The target was SpoIIAA, an anti-anti-sigma regulatory factor from Brachyspira.

Target sequence: MVRTIIEDKTAIINIEKNIISENVDILEEKLNYVKNAGVLNLIFDFHNIEYMCSSALGLIASALRLSGENGGVVYFCSLSKQLKSLFEATKFLTIVNTADNIDEALKNIK

Starting nanobody, numbered sequentially along the chain: QVQLQESGGGLVQPGGSLRLSCAASGFTFSDVPMYWVRQAPEKGLEWVSTIRARSGTAYYKDSVKGRFTVSRDNAKNTLYLQMNSLKPEDAAQYYCATVLEVGGLPGVYRGQGTQVTVSS

Structure prediction before any mutation:
Amino acid sequence: MVRTIIEDKTAIINIEKNIISENVDILEEKLNYVKNAGVLNLIFDFHNIEYMCSSALGLIASALRLSGENGGVVYFCSLSKQLKSLFEATKFLTIVNTADNIDEALKNIK
Amino acid sequence: QVQLQESGGGLVQPGGSLRLSCAASGFTFSDVPMYWVRQAPEKGLEWVSTIRARSGTAYYKDSVKGRFTVSRDNAKNTLYLQMNSLKPEDAAQYYCATVLEVGGLPGVYRGQGTQVTVSS
Repeated sequence: MVRTIIEDKTAIINIEKNIISENVDILEEKLNYVKNAGVLNLIFDFHNIEYMCSSALGLIASALRLSGENGGVVYFCSLSKQLKSLFEATKFLTIVNTADNIDEALKNIK
Repeated sequence: QVQLQESGGGLVQPGGSLRLSCAASGFTFSDVPMYWVRQAPEKGLEWVSTIRARSGTAYYKDSVKGRFTVSRDNAKNTLYLQMNSLKPEDAAQYYCATVLEVGGLPGVYRGQGTQVTVSS
């Protein structure tokens, strides 16, 4: 399940299970909702997940490009060892910030 | 293939200036936002600046705002970072980066970086 909360100019996207080809459309739907809301900053919370399919990485990459166009900040929170390795290998952490949890990310955004 | 090559780093005194360049090839440079990030020894990567696709509208980390200017020359596929009033805390390896999907693999692409050293 993917849940979204929009607070001020920040969207918090909670991803609660691994994203595979069978459920990636749920992530796409929620990211389109966030895009249409016109937020500036993104916080991805990867609580309890260890895997994402390549289509999900593509959706995150598209969100990063949009955030760059708007001058926003992106955080990845609650990264498992497996996901951190994935994001390091694809070099997403070059431009994305990390935090232990959502509260830490929110403090750092402002 | 995608290539990003940073250059222009060097040793400078506090208060001095440097201009970094990033030569890009293997993708449509004008279509994507570009980033400058830096990494000091024993530190994580730190965002410095972003410049929008095409238009050149730019965003800066607060600590460099007013001192650093990012620009792009889309005809030459080159990104620049003009760094003025350099401080010891600006010393780092500087990387240019962008987000691409190459051969169905999304990711961030960056060069090998260029070293900026600030010492009295």

All structures and binding effects described here were predicted by computation rather than measured.

## Mutant 1: P33L and P106F

P33L in CDR1 and P106F in CDR3 together increased predicted affinity over the starting design. Pro33 had only grazed the target, whereas Leu33 packed against its Arg65, Gly68 and Glu69. Phe106 exchanged proline's contacts with target Leu57 and Gly58 for Gly58, Ala61, Ser62 and Arg65. The larger side chains probably covered this helix better, though neither could be credited alone. Both were carried forward.

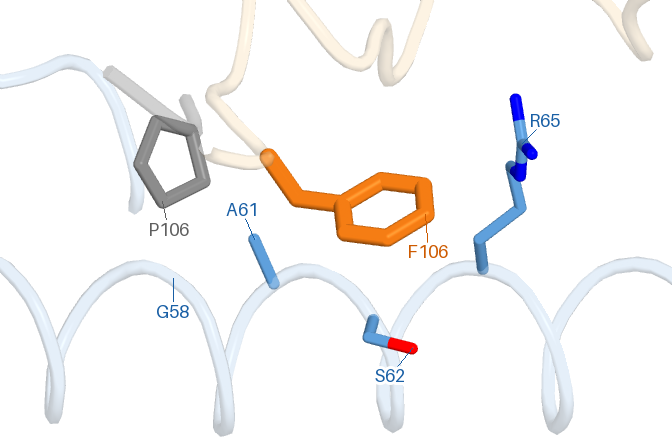
P106F beside target Gly58, Ala61, Ser62 and Arg65, with the old side chain gray, the new one orange and target residues blue. Dashes in these pictures mark polar contacts in a single prediction; the text follows the consensus of the predictions, so the two can differ.

## Mutant 2: R52Y and V108D

Adding R52Y in CDR2 and V108D in CDR3 was predicted to be severely damaging. No reliable pose emerged. Arg52 had brushed target Glu69, while Val108 had rested against target Lys91, Phe92 and Ile95. Burying a carboxylate in that largely nonpolar patch was one plausible cost.

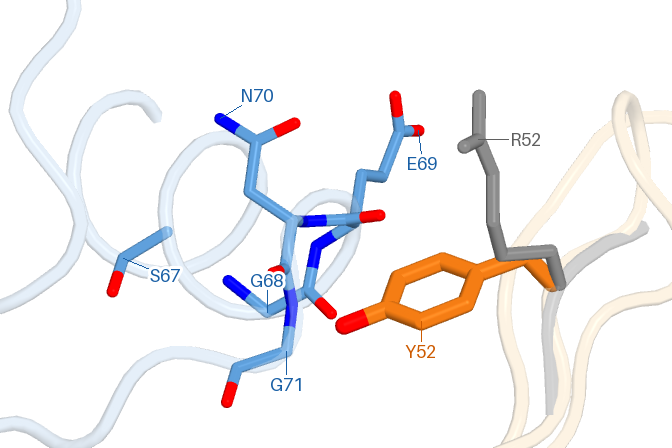
R52Y overlaid on the earlier pose, near target Ser67 through Gly71.

## Mutant 3: V99E and V108Y

With V99E and V108Y in CDR3, the nanobody was far less likely to bind, by the model. It could not be placed confidently. Val99 had packed against target Ala61 and Arg65. Glutamate may have been too polar there despite the nearby positive charge, and tyrosine too bulky to replace Val108.

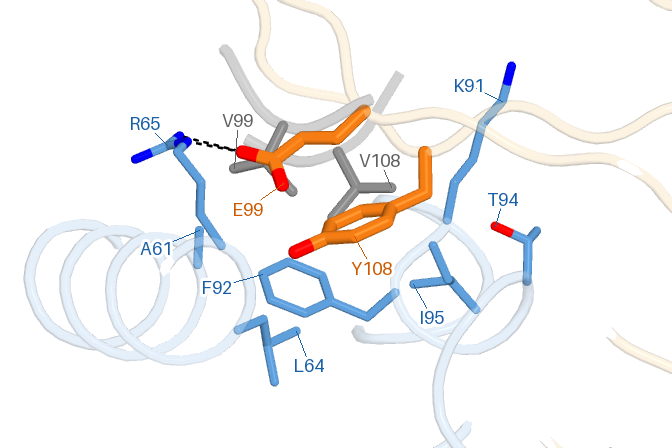
V99E and V108Y near target Ala61, Arg65, Phe92 and Ile95.

## Mutant 4: Y59F and L100I

Predicted affinity increased with Y59F in CDR2 and L100I in CDR3. Phe59 kept the ring's contacts with target Asn70 and Gly71 but lost tyrosine's hydrogen bond to the Glu69 backbone. Binder Arg52 gained a hydrogen bond to target Asn70, perhaps compensating, while residue 100 still only skimmed target Arg65. This became the best design so far.

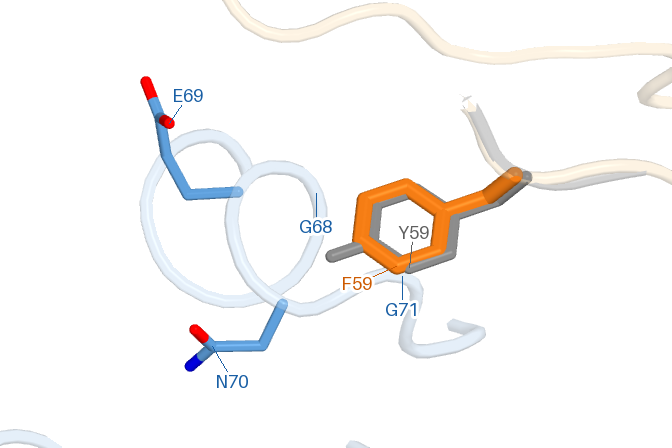
Y59F beside target Gly68 through Gly71.

## Mutant 5: D31E, F59V and L105K

The substitutions D31E, F59V and L105K, one in each CDR, decreased predicted affinity. Val59 lost the ring's packing against target Asn70 and Gly71, and binder Arg52 lost its salt bridge to target Glu69. These losses apparently outweighed a new hydrogen bond from Lys105 to target Ser54. Glu31 remained peripheral.

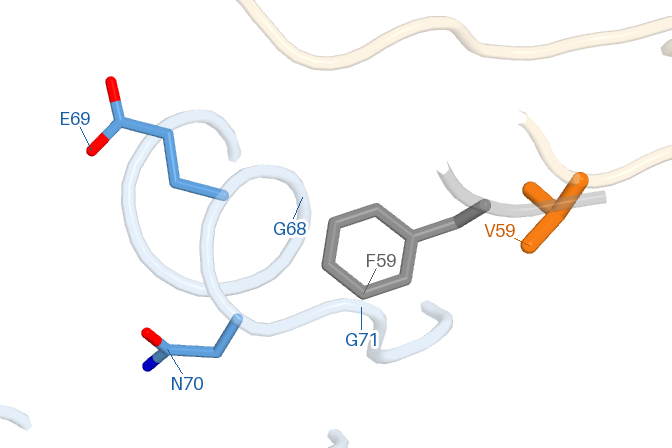
F59V beside target Gly68 through Gly71.

## Mutant 6: D31Y and I100Y

Introducing two tyrosines, D31Y and I100Y, sharply decreased predicted affinity. Both old residues had lightly touched target Arg65. Tyr31 made a backbone hydrogen bond to it, but Tyr100 found no stable contact, and binder Leu33 lost its packing and Val99 its hydrogen bond with that arginine. This rearrangement may explain the decrease.

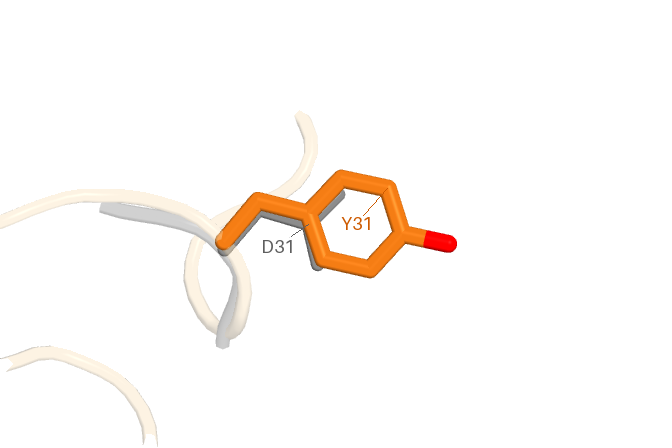
D31Y, with no target residue close enough to be drawn.

## Mutant 7: F59Y, V99I and F106A

The combination F59Y, V99I and F106A left predicted affinity about unchanged. Ile99 extended valine's contacts to target Leu64 and Ile95, and Tyr59 recovered the hydrogen bond to the target's Glu69 backbone. Ala106 made only glancing contacts where phenylalanine had packed. Gains and losses may have balanced, and mutant 4 remained the best design so far.

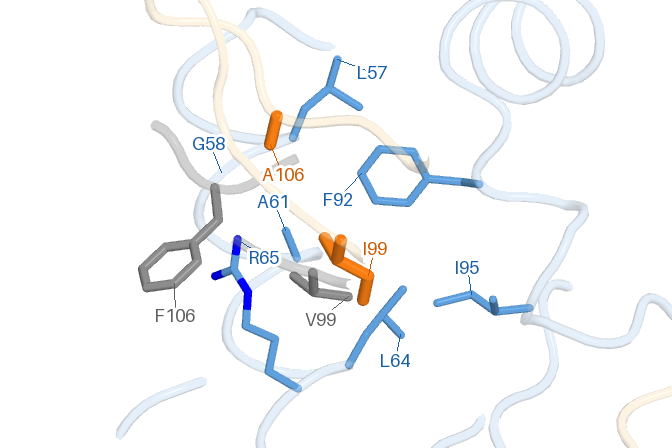
V99I and F106A near target Gly58, Ala61, Leu64, Arg65 and Ile95.

## Mutant 8: V99I, I100L and F106A

Combining V99I and F106A with the reversion I100L was predicted to be advantageous. Ile99 again reached target Leu64 and Ile95, while Leu100 and Ala106 touched the target only lightly. Binder Val108 regained a backbone-to-backbone hydrogen bond with target Thr90 and packing against Thr94, suggesting that CDR3 sat better.

This mutant differed from mutant 7 only in having Phe59 and Leu100, so the surrounding sequence seemed to matter. It became the best design so far.

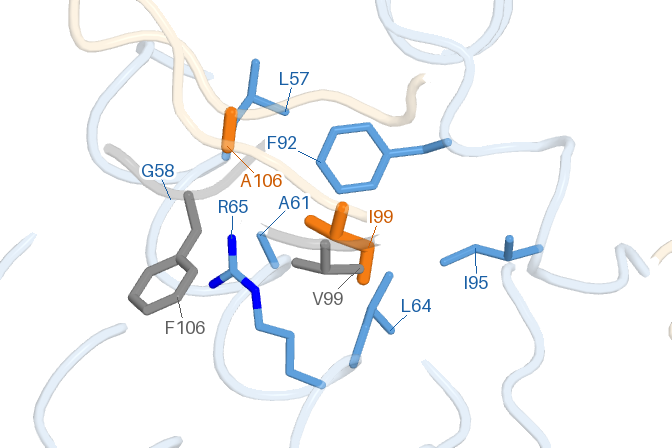
V99I and F106A near target Leu57, Ala61, Leu64, Phe92 and Ile95.

## Mutant 9: E101S and A106M

A large decrease in predicted affinity followed E101S and A106M in CDR3. Ser101 lost glutamate's faint contact with target Arg65. Met106 packed against target Gly58, Ser62 and Arg65, but binder Val108 lost its hold on target Thr90 and Thr94. Those contacts had also been missing with Phe106, so bulk here may have unseated the neighboring backbone.

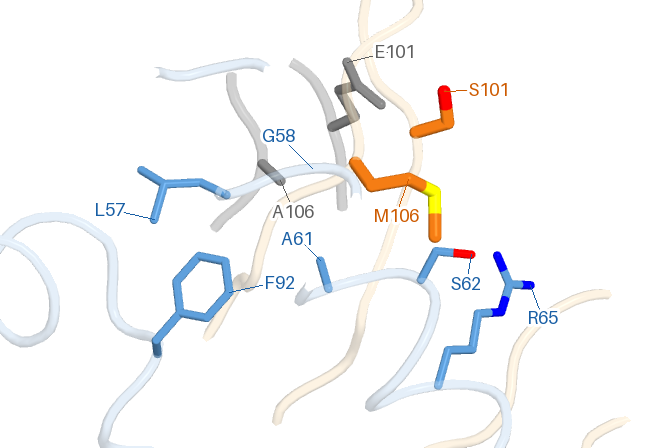
A106M and E101S near target Gly58, Ser62 and Arg65.

## Mutant 10: Y35L and R52H

By the model, Y35L in CDR1 with R52H in CDR2 made binding much less likely. The resulting pose was uncertain. Tyr35 had rested on target Ile95, and Arg52 had made a salt bridge to target Glu69 and hydrogen bonds to its backbone and to Asn70. Histidine, shorter and mostly neutral, probably could not reproduce this network.

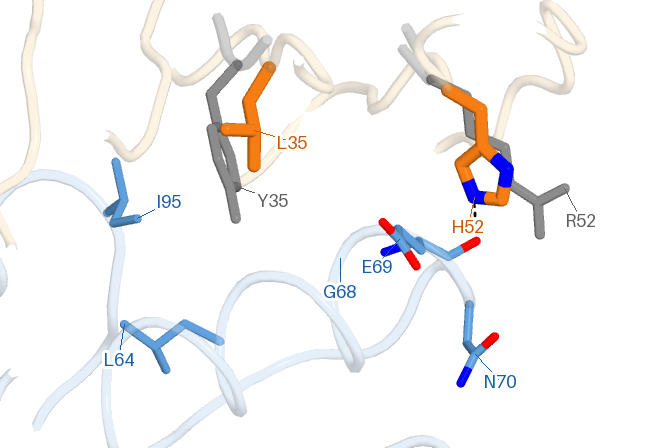
R52H and Y35L near target Glu69, Asn70 and Ile95.

## Mutant 11: L33N and I99E

The polar substitutions L33N and I99E were predicted to be highly damaging. No dependable complex was obtained. Leu33 had covered target Gly68 and Glu69, and Ile99 the patch around target Leu64. As in mutant 3, stripping water from Glu99 was a likely penalty, though neither mutant tested it alone.

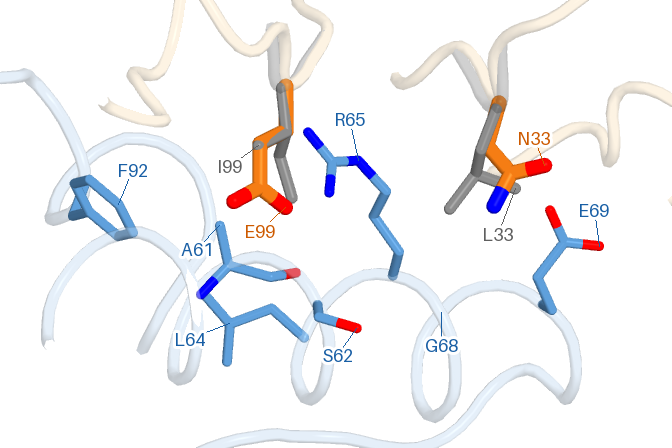
I99E and L33N overlaid on the earlier pose, near target Ala61, Leu64, Gly68 and Glu69.

## Mutant 12: F59Y and E101D

F59Y with E101D was predicted to be tolerated, without a clear gain, and was not kept. Tyr59 preserved the ring's packing and hydrogen-bonded to the target's Glu69 backbone, perhaps merely replacing a bond to water. Asp101, like glutamate, only grazed target Arg65.

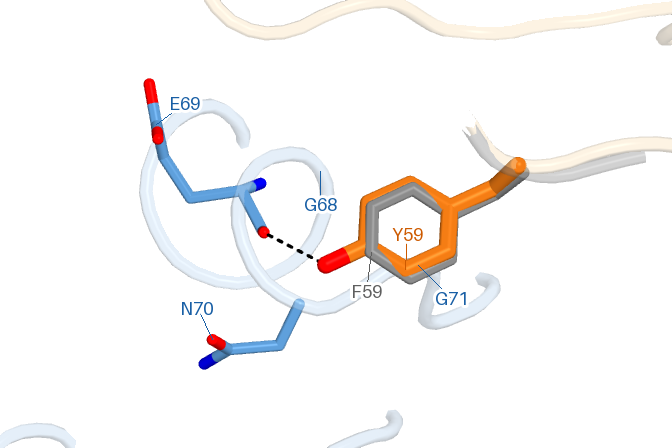
F59Y beside target Gly68 through Gly71.

## Mutant 13: L33K and G56N

Predicted affinity decreased steeply with L33K in CDR1 and G56N in CDR2. No trustworthy pose was available to explain why. Gly56 had made no lasting contact, although it may have helped shape its loop. Lysine may have disrupted leucine's packing against target Gly68 and Glu69 or repelled target Arg65.

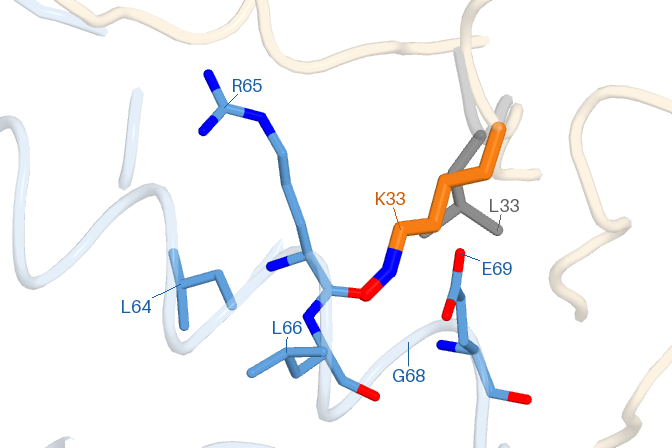
L33K near target Arg65, Gly68 and Glu69.

## Mutant 14: D31S and F59Y

With D31S and F59Y, the nanobody was about as likely to bind as before, by the model. Residue 31 had no persistent contact in either form, and Tyr59 again added its hydrogen bond to the target's Glu69 backbone without evident benefit. Neither substitution was retained.

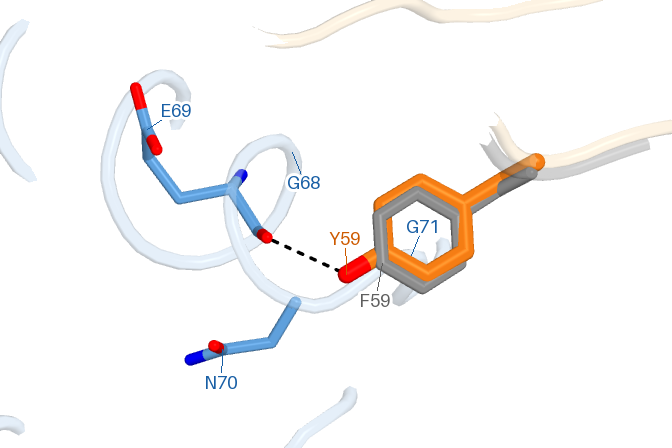
F59Y near target Glu69, Asn70 and Gly71.

## Mutant 15: T50A and F59R

The CDR2 pair T50A and F59R was predicted to be very damaging. Ala50, like threonine, only brushed target Gly68. Arg59 hydrogen-bonded to the target's Glu69 backbone but gave up the ring's packing on Asn70 and Gly71. Binder Arg52 lost its own bond to that backbone, suggesting competition between the arginines.

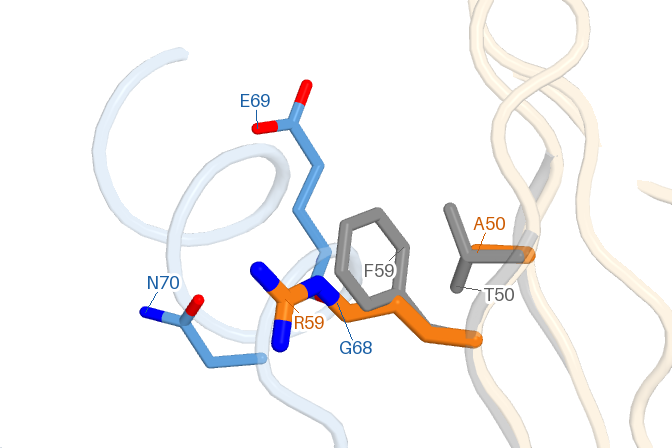
F59R and T50A near target Gly68, Glu69 and Asn70, with the old binder overlaid on the new pose.

## Mutant 16: T50N and F59Q

Amides at the same positions, T50N and F59Q, greatly decreased predicted affinity. Both gained hydrogen bonds to the target backbone, Asn50 at Gly68 and Gln59 at Glu69 and Gly71, while binder Arg52 lost its bond to target Asn70. The contacts alone did not explain so large a decrease, but burying amides and losing the ring may have been costly.

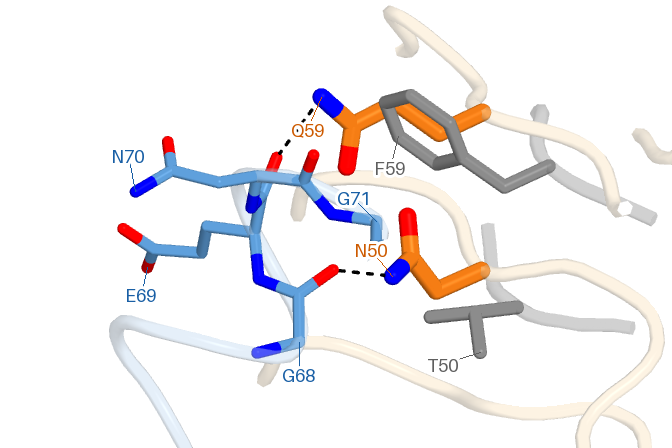
F59Q and T50N beside target Gly68 through Gly71.

## Mutant 17: D31S, L33S and F59Y

Together, D31S, L33S and F59Y were predicted to be strongly damaging. Ser31 and Tyr59 behaved as in the tolerated mutant 14, which isolated L33S as the damaging change. Serine hydrogen-bonded to target Glu69 but no longer covered Gly68, and binder Tyr35 and Val108 lost packing on target Ile95 and Thr94, respectively. Leucine's nonpolar bulk seemed to support the wider interface.

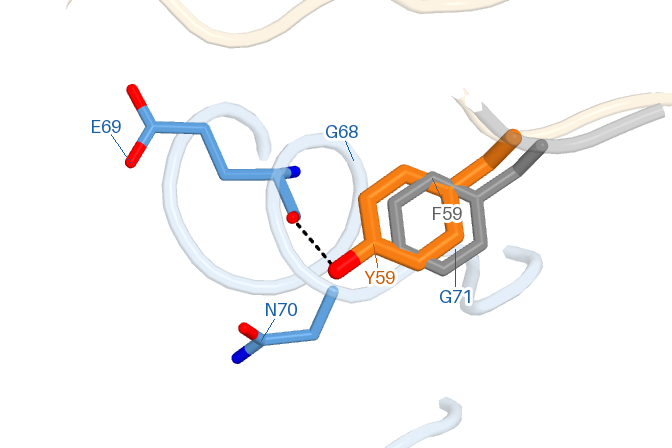
F59Y alongside target Gly68, Glu69, Asn70 and Gly71.

## The final design

Mutant 8 was the best overall. It differed from the start by P33L, Y59F, V99I and P106A, and had much higher predicted affinity and a confidently modelled interface.

Final sequence: QVQLQESGGGLVQPGGSLRLSCAASGFTFSDVLMYWVRQAPEKGLEWVSTIRARSGTAFYKDSVKGRFTVSRDNAKNTLYLQMNSLKPEDAAQYYCATILEVGGLAGVYRGQGTQVTVSS

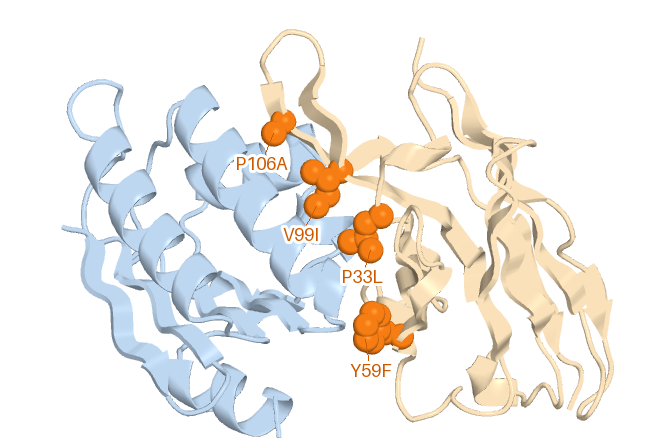
The final complex, with the target pale blue, the binder pale orange and side chains that differ from the start as orange spheres.

The predictions favored nonpolar binder side chains against the target's helices: Leu33 over Gly68 and Glu69, Ile99 among Ala61, Leu64, Arg65 and Ile95, and Val108 against Lys91, Phe92, Thr94 and Ile95. Binder Tyr35 also contacted target Ile95, while framework Leu45 and Arg110 met target Thr94. Around target Glu69 to Gly71, the favored binder had Arg52 for charge and hydrogen bonding, and a phenylalanine or tyrosine ring at 59. Phe106 appeared in improved designs, but the best had a small alanine there, along with Val108's backbone bond to target Thr90.

The predictions disfavored designs with polar or charged residues at binder positions 33, 99 or 108, a replacement for Arg52, or no ring at 59, although most of this evidence came from combined substitutions. Extra hydrogen bonds generally did not make up for lost packing.